Researcher: The target is the sn-glycerol-3-phosphate transporter from Betaproteobacteria, possibly just one domain of it.

Target sequence: MNKLIPIVFGLIVAQSAGHAQAMPAFLADLARDNVLSWQFSPYTLHYTYDSAHKAVVMVGVEREHPDAKLDGITLFTNSFGQPTVYAYPWGGVHKTLWGIEHLSFKWTAGLLYGYKDPYKDKVPYNHSGFSPAVIPALAYEFKPGWSGQLNFLGTAGLMFQINAPFN

Starting binder: SNKEMLRFQLDLLHPNVEEQLQAAEESEDDSEENREFIATLKFRRSVLEEKLEELKDAETIQEMVFILLQVMEGFMQ

This is the structural model for those sequences.
């Protein structure tokens, strides 16, 4: 099982390692007709104290399609210091939430990988480090392309996020 | 710029890795497991530093996203 993750990421990334290798075709099409954002979070609020909790830092990229569907990928250090990838092929954004300009509801769905022993029970349905996840969020665009975002991490806490435009 | 944004993301990760490395090195845990963890953290630090250097030559959005994906791959080893 652990070999499948390096193989999948290796096929996507290692084929394009260095300046001599060709970039995967999906990267070449990233910006065409889509809105791209850099994602980063320096802080997650946990509802329950745990002395094992570590600082959570998240970085990533999200793509918004013309039909308001979302996809993306993030790397974060989880609450226990383990690196975790969240890859989400599914999501949606619903703008002007409650009639409020620049306020959006967002949701994403995909797979987490990286919660391993001794913390693999800290996320539901964890099989060999993989866990399904659905992450609802509220986002507010405070200037063009830039938004603040609050991710609802189920019963665990709230992640504060900033999105920045590609430009 | 996009270079500045990617640099910012990598700079967010670097202090996190450094903090973990310092804690693991200063612990009294002399197990092989902790020594392997220290080696892993040193590897992650080197990946970040290597990709920051490569970022200097990146010119396109696609190259910059690819650098980020390579950091992700290196961390998951």
């Amino acid at each position: 099982m652990n070999k499948l993750i390096p193989i999948v990421f290796g096929l996507i990334v290692a084929q394009s390692a260095g300046h001599a290798q060709a970039m995967p075709a999906f990267l070449a099409d990233l910006a065409r007709d889509n809105v791209l954002s850099w994602q980063f979070s320096p802080y997650t609020l946990h509802y329950t104290y745990d002395s094992a909790h570590k600082a959570v830092v998240m970085v990533g990229v999200e793509r918004e399609h013309p039909d308001a569907k979302l996809d993306g990928i993030t790397l974060f250090t989880n609450s226990f210091g383990q690196p975790t990838v969240y890859a989400y092929p599914w999501g949606g954004v619903h703008k002007t939430l409650w009639g409020i300009e620049h306020l959006s509801f967002k949701w994403t769905a995909g797979l987490l990988y990286g919660y391993k022993d001794p913390y693999k029970d800290k996320v539901p349905y964890n099989h060999s480090g993989f866990s399904p996840a659905v992450i609802p969020a509220l986002a507010y665009e405070f200037k063009p392309g830039w938004s603040g975002q609050l991710n609802f991490l189920g019963t665990a806490g709230l992640m504060f996020q900033i999105n920045a435009p590609f430009n | 710029s996009n270079k500045e944004m990617l640099r910012f993301q990598l700079d967010l990760l670097h202090p996190n890795v450094e903090e973990q490395l310092q804690a693991a090195e200063e612990s009294e845990d002399d197990s092989e497991e902790n020594r392997e963890f220290i080696a892993t953290l040193k590897f992650r630090r080197s990946v970040l530093e290597e990709k920051l250097e490569e970022l200097k030559d990146a010119e396109t959005i696609q190259e910059m996203v690819f650098i980020l994906l390579q950091v992700m791959e290196g961390f998951m080893q």

Modeller: Every structure and binding outcome here comes from prediction, not measurement.

Researcher: Is the target predicted to be bound less tightly after changing the binder's N to D at position 2 and L to I at position 12?

Modeller: Yes, far less tightly. In the binder's first helix, N2 hydrogen bonds to target W38 and the backbone of N167, while L12 rests against target F40 and V59. The variant sits differently, with D2 bonding to target W107 and I12 lacking a steady partner. The new charge or the altered branching could be responsible.

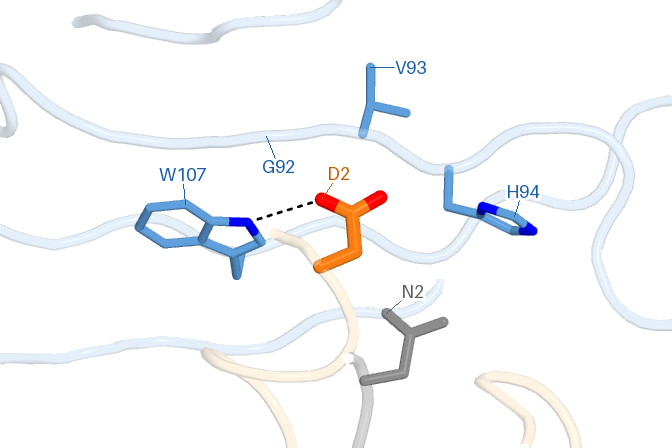
N to D at position 2 near target H94 and W107, with the old binder laid onto the new pose, the old side chain gray, the new one orange and target residues blue. Each close-up shows one of several predicted models, with close polar atoms joined by dashes; the description keeps to bonds found in a majority of the models.

Researcher: Are F to I at position 8 and Q to R at position 9 tolerated without loss of predicted affinity?

Modeller: No, much of it is lost, and the variant has no reliable placement. In the parent sequence, F8 meets target F40, and Q9 lies against target W38 and V59 while bonding to the backbone of Q39 and G60. Losing an aromatic contact and putting a long, charged side chain against these strands may both hurt.

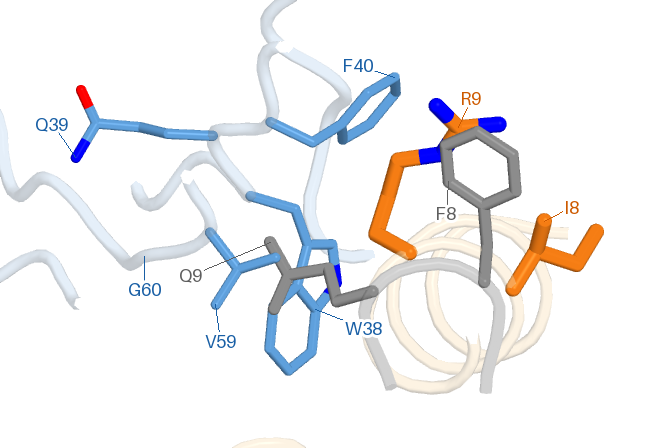
F to I at position 8 and Q to R at position 9, laid onto the earlier pose near target W38, F40 and V59.

Researcher: What do Q to N at position 20 and L to V at position 68 do to the modelled strength of the complex?

Modeller: They weaken it greatly, leaving no convincing arrangement. Binder Q20 only grazes target T77 and G81, but L68, in the third helix, lies over target G60. Glycine has no side chain, so leucine may fill a space that the shorter valine cannot.

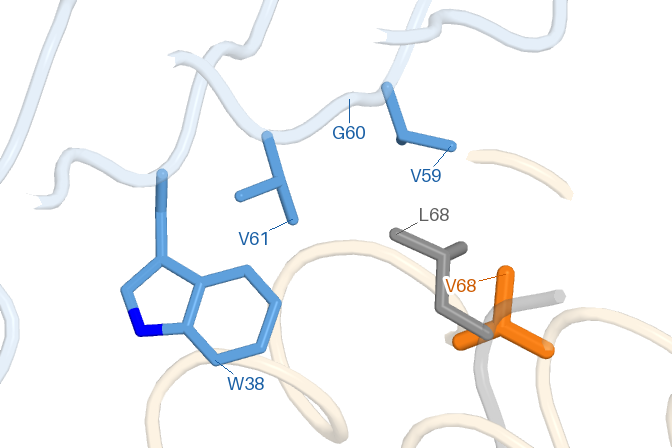
L to V at position 68 beside target W38, V59, G60 and V61.

Researcher: Do F to E at position 8 and M to R at position 76 improve complementarity with the target?

Modeller: No, predicted binding worsens sharply, and the binder's position becomes uncertain. Its F8 normally touches target F40, and M76 nestles among target P83, T84, V85 and Y113. Both substitutions bring charge to largely nonpolar contacts, where shedding water is probably costly.

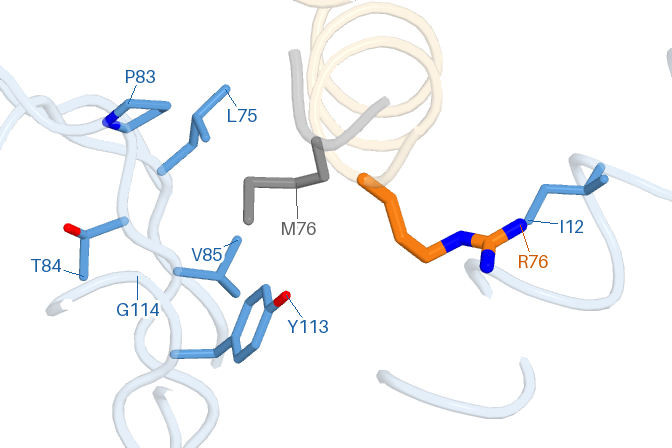
M to R at position 76 among target P83, T84, V85 and Y113.

Researcher: Would a variant with N to H at position 2 and L to F at position 12 be expected to bind better or worse than the parent sequence?

Modeller: Neither; about the same. H2 gives up target W38 and N167 but stays against F166 and bonds to its backbone. F12 trades target F40 and V59 for S41, P42 and V57. The new contacts seem to make up for the old, and the parent sequence stays.

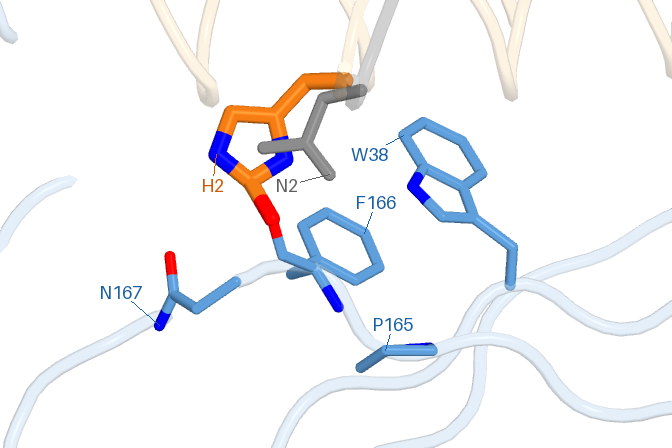
N to H at position 2 near target W38, F166 and N167.

Researcher: Will predicted binding be less tight after N to D at position 2 and L to M at position 69?

Modeller: Yes, less tight. The binder shifts, and its residue 69 leaves target L27 and I73 for W98 and L138. D2 again bonds to target W107. Seeing that twice suggests aspartate disfavors the original site, though it is never tested alone.

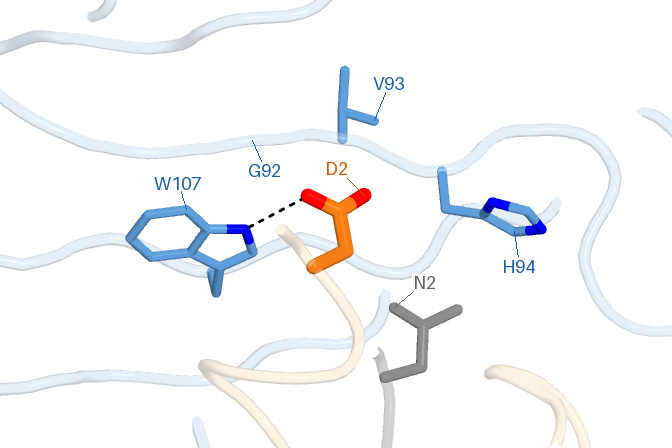
N to D at position 2 near target H94 and W107, with the old binder laid onto the new pose.

Researcher: Does predicted affinity survive D to G at position 57 and Q to K at position 70?

Modeller: No, it falls steeply, with no dependable binding geometry. Neither original residue touches the target consistently, so contacts don't explain this. Glycine might destabilize the binder's second helix.

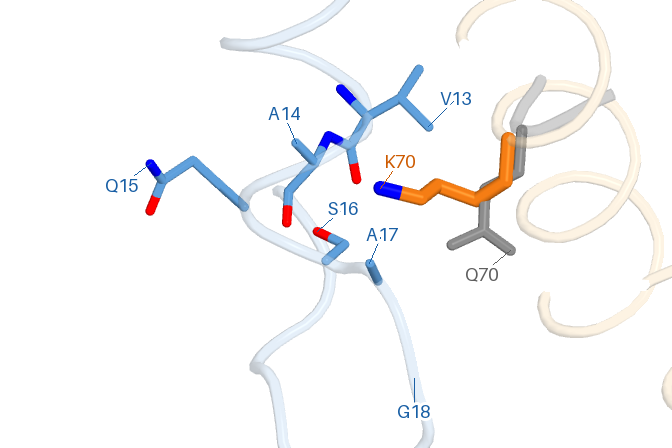
Q to K at position 70, laid onto the earlier pose near target V13 through G18.

Researcher: How do S to H at position 1 and V to F at position 65 affect the complex?

Modeller: They are predicted to weaken it severely, and no clear placement emerges. Binder S1 merely brushes target N167, whereas V65, in the third helix, fits against target L30 and F166. A rigid aromatic ring may be too bulky there.

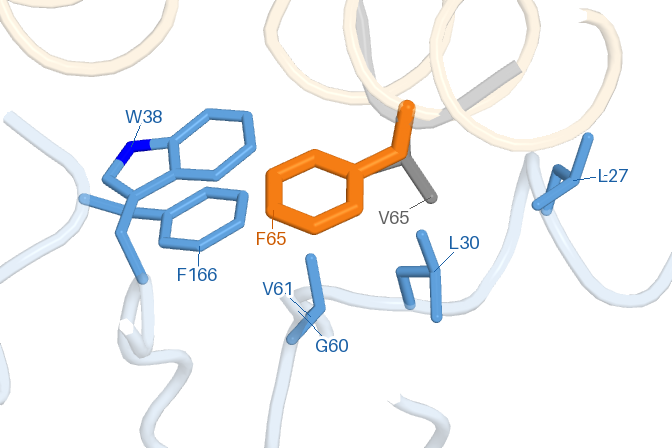
V to F at position 65, laid onto the earlier pose near target L27, L30 and F166.

Researcher: Do I to D at position 61 and E to A at position 73 improve the fit?

Modeller: Yes, predicted binding improves. Both sit in the third helix. D61 keeps the isoleucine's contact with target F166, and where E73 has no lasting partner, A73 meets target L11 and I12. Binder L13 also gains target L75, and Q62 bonds to the backbone of target L27. A small nonpolar residue plausibly suits that greasy patch better than glutamate, but neither substitution can take the credit alone. Both enter the parent sequence.

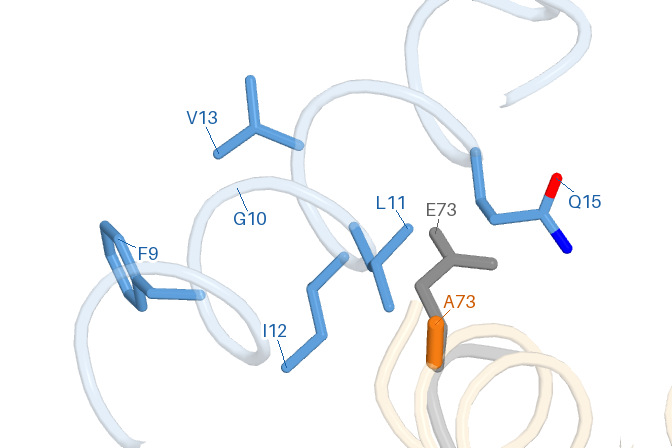
E to A at position 73 near target L11 and I12.

Researcher: Would Q to E at position 20 with L to V at position 68 bind better or worse in the predictions?

Modeller: Far worse than the parent sequence, where Q20 now bonds to the backbone of target G81. The binder repositions, E20 only skims target K54 and A55, and V68 meets F40 instead of G60. Glutamate cannot donate a hydrogen bond as glutamine does, which may compound the shortening at position 68.

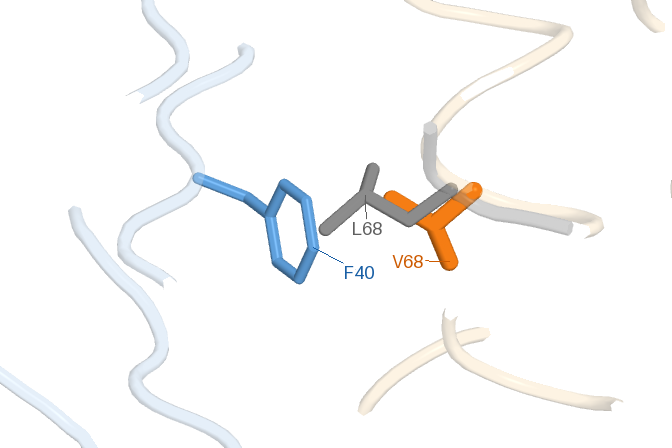
L to V at position 68 near target F40, with the old binder laid onto the new pose.

Researcher: Is the target held less tightly after L to S at position 6 and L to N at position 68?

Modeller: Yes, much less tightly by prediction, and the variant finds no settled position. Binder L6 leans on target W38, and L68 covers target G60. Smaller, polar side chains presumably strip hydrophobic contact from both interface helices at once.

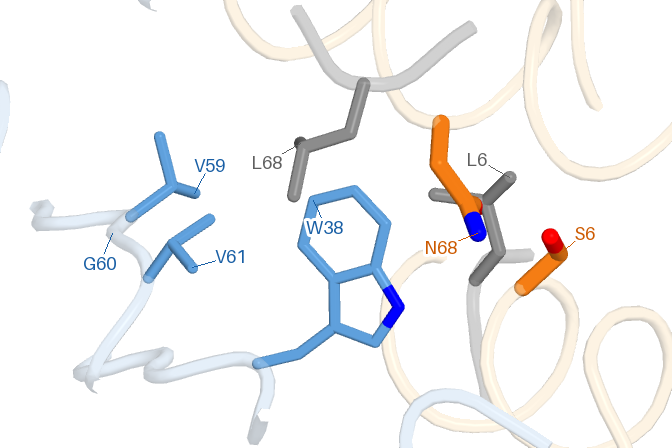
L to S at position 6 and L to N at position 68 near target W38, V59 and G60.

Researcher: Are Q to G at position 9 and V to L at position 65 tolerated without loss of affinity?

Modeller: Yes, and predicted affinity even improves. G9 gives up the glutamine's hydrogen bonds and only grazes target F40 and V59. L65 keeps target L27 and F166 but loses L30. Binder N16 gains bonds to target T77 and the backbone of A55, and Q20 settles against G81. Meanwhile, binder L12 loses target V59, L69 loses I73, and Q62 loses its bond to L27.

Removing bulk may let the first helix reseat, and leucine favors a helix more than valine does, but their effects can't be separated. Both join the parent sequence.

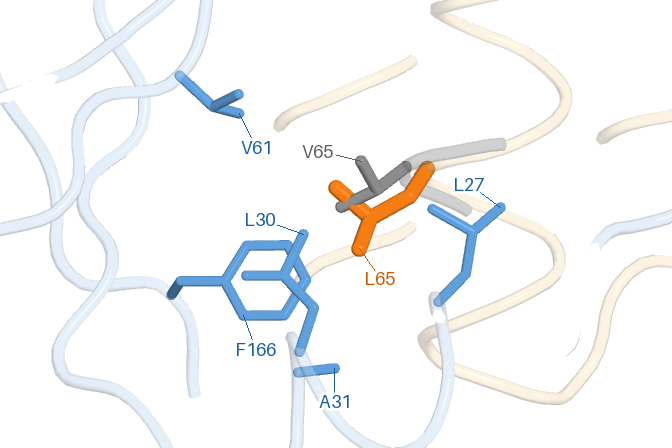
V to L at position 65 near target L27, L30 and F166.

Researcher: What do M to R at position 5 and L to W at position 12 do to the strength of the complex?

Modeller: They weaken the modelled complex greatly. Binder M5 lies among target W38, F40 and W146. R5 keeps only W38 of these, reaching to A164 and bonding to the backbone of P165. W12 retains target F40 and P42 and adds S41, while binder Q20 loses its bond to G81. The added contacts may not repay disturbing methionine's aromatic surroundings.

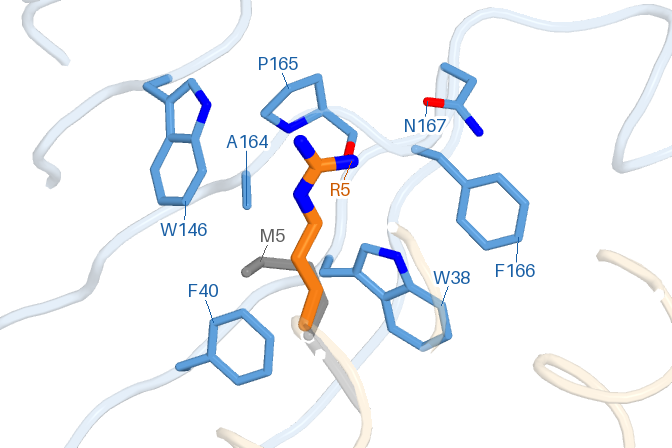
M to R at position 5 near target W38, F40, W146 and P165.

Researcher: Is complementarity improved by L to K at position 12 and Q to R at position 62?

Modeller: No, predicted binding worsens. R62 touches target M23, L27 and A28 just as glutamine does, but K12 leaves target F40 and P42 for V57. Binder N2 loses its bond to target W38, and M5 loses that residue too. Lysine may suit the nonpolar patch poorly and unsettle the first helix.

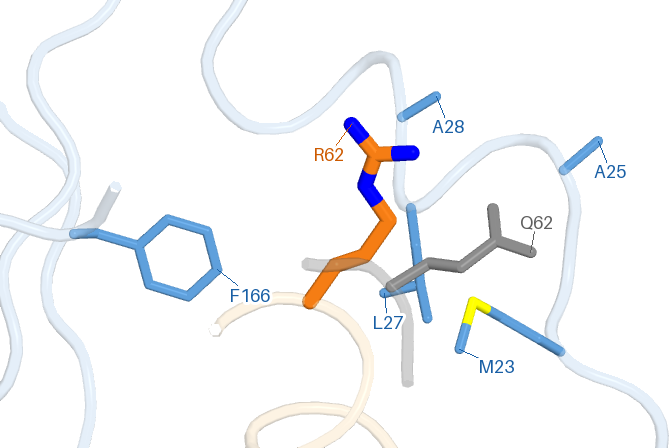
Q to R at position 62 near target M23, L27 and A28.

Researcher: Would F to A at position 8 with L to V at position 68 be expected to bind better or worse?

Modeller: Far worse than the parent sequence. A8 no longer reaches target F40, and V68 moves from target V59 and G60 to W38. Binder L13 also loses V59, and N2 loses its bond to W38. Both shorter side chains probably leave gaps over the target's strands.

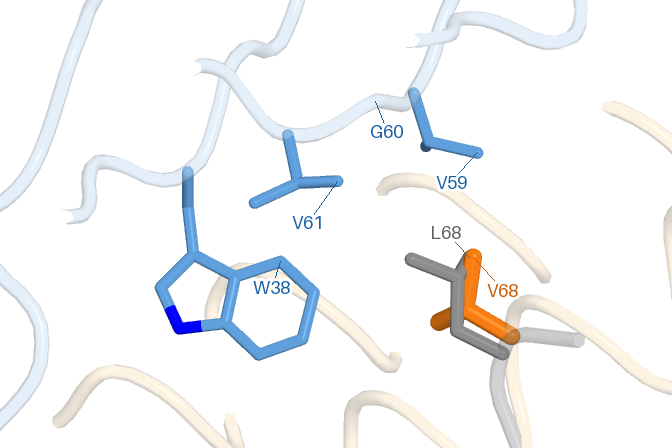
L to V at position 68 beside target W38, V59 and G60.

Researcher: Will the target be bound less tightly after G to N at position 9 and L to N at position 68?

Modeller: Yes, predicted binding is far weaker, with no trustworthy placement. Binder G9 lightly touches target F40 and V59, and L68 covers V59 and G60. Asparagine at 68 probably fits this nonpolar surface badly, and the effect at 9 is unresolved.

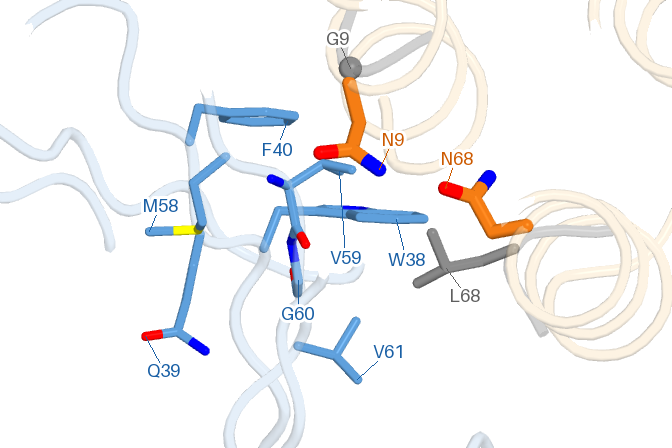
G to N at position 9 and L to N at position 68, laid onto the earlier pose near target F40, V59 and G60.

Researcher: Which design is best overall, and what does this target want?

Modeller: The best carries Q to G at position 9, I to D at position 61, V to L at position 65 and E to A at position 73. It is predicted to bind far better than the start, with a confidently modelled interface.

Final binder: SNKEMLRFGLDLLHPNVEEQLQAAEESEDDSEENREFIATLKFRRSVLEEKLEELKDAETDQEMLFILLQVMAGFMQ

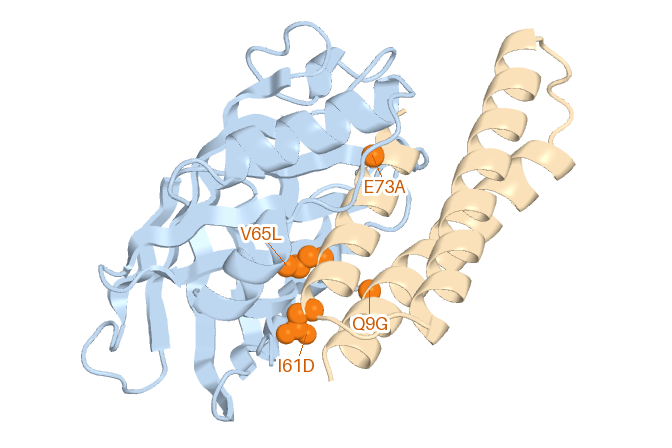
The whole final complex, with the target pale blue, the binder pale orange and side chains that differ from the start as orange spheres.

Modeller: The predictions favor a mostly hydrophobic face on the binder's first and third helices. In the first, M5, L6, F8, L12 and L13 cover target W38, F40, P42, V59 and W146, with tiny G9 among them. Neutral polar N2, N16 and Q20 supply hydrogen bonds around the edges.

In the third, L65, F66 and L69 gather around target L27, L68 covers V59 and G60, and small A73 meets I12. M72, F75 and M76 span the target's strands around L75 and P83.

The predictions disfavor variants that shorten L68, replace F8, put aspartate at 2 or phenylalanine at 65, or add charge at 5, 12 or 76. Because substitutions always come in pairs, these preferences are inferences, best supported by the repeated losses at binder positions 8 and 68.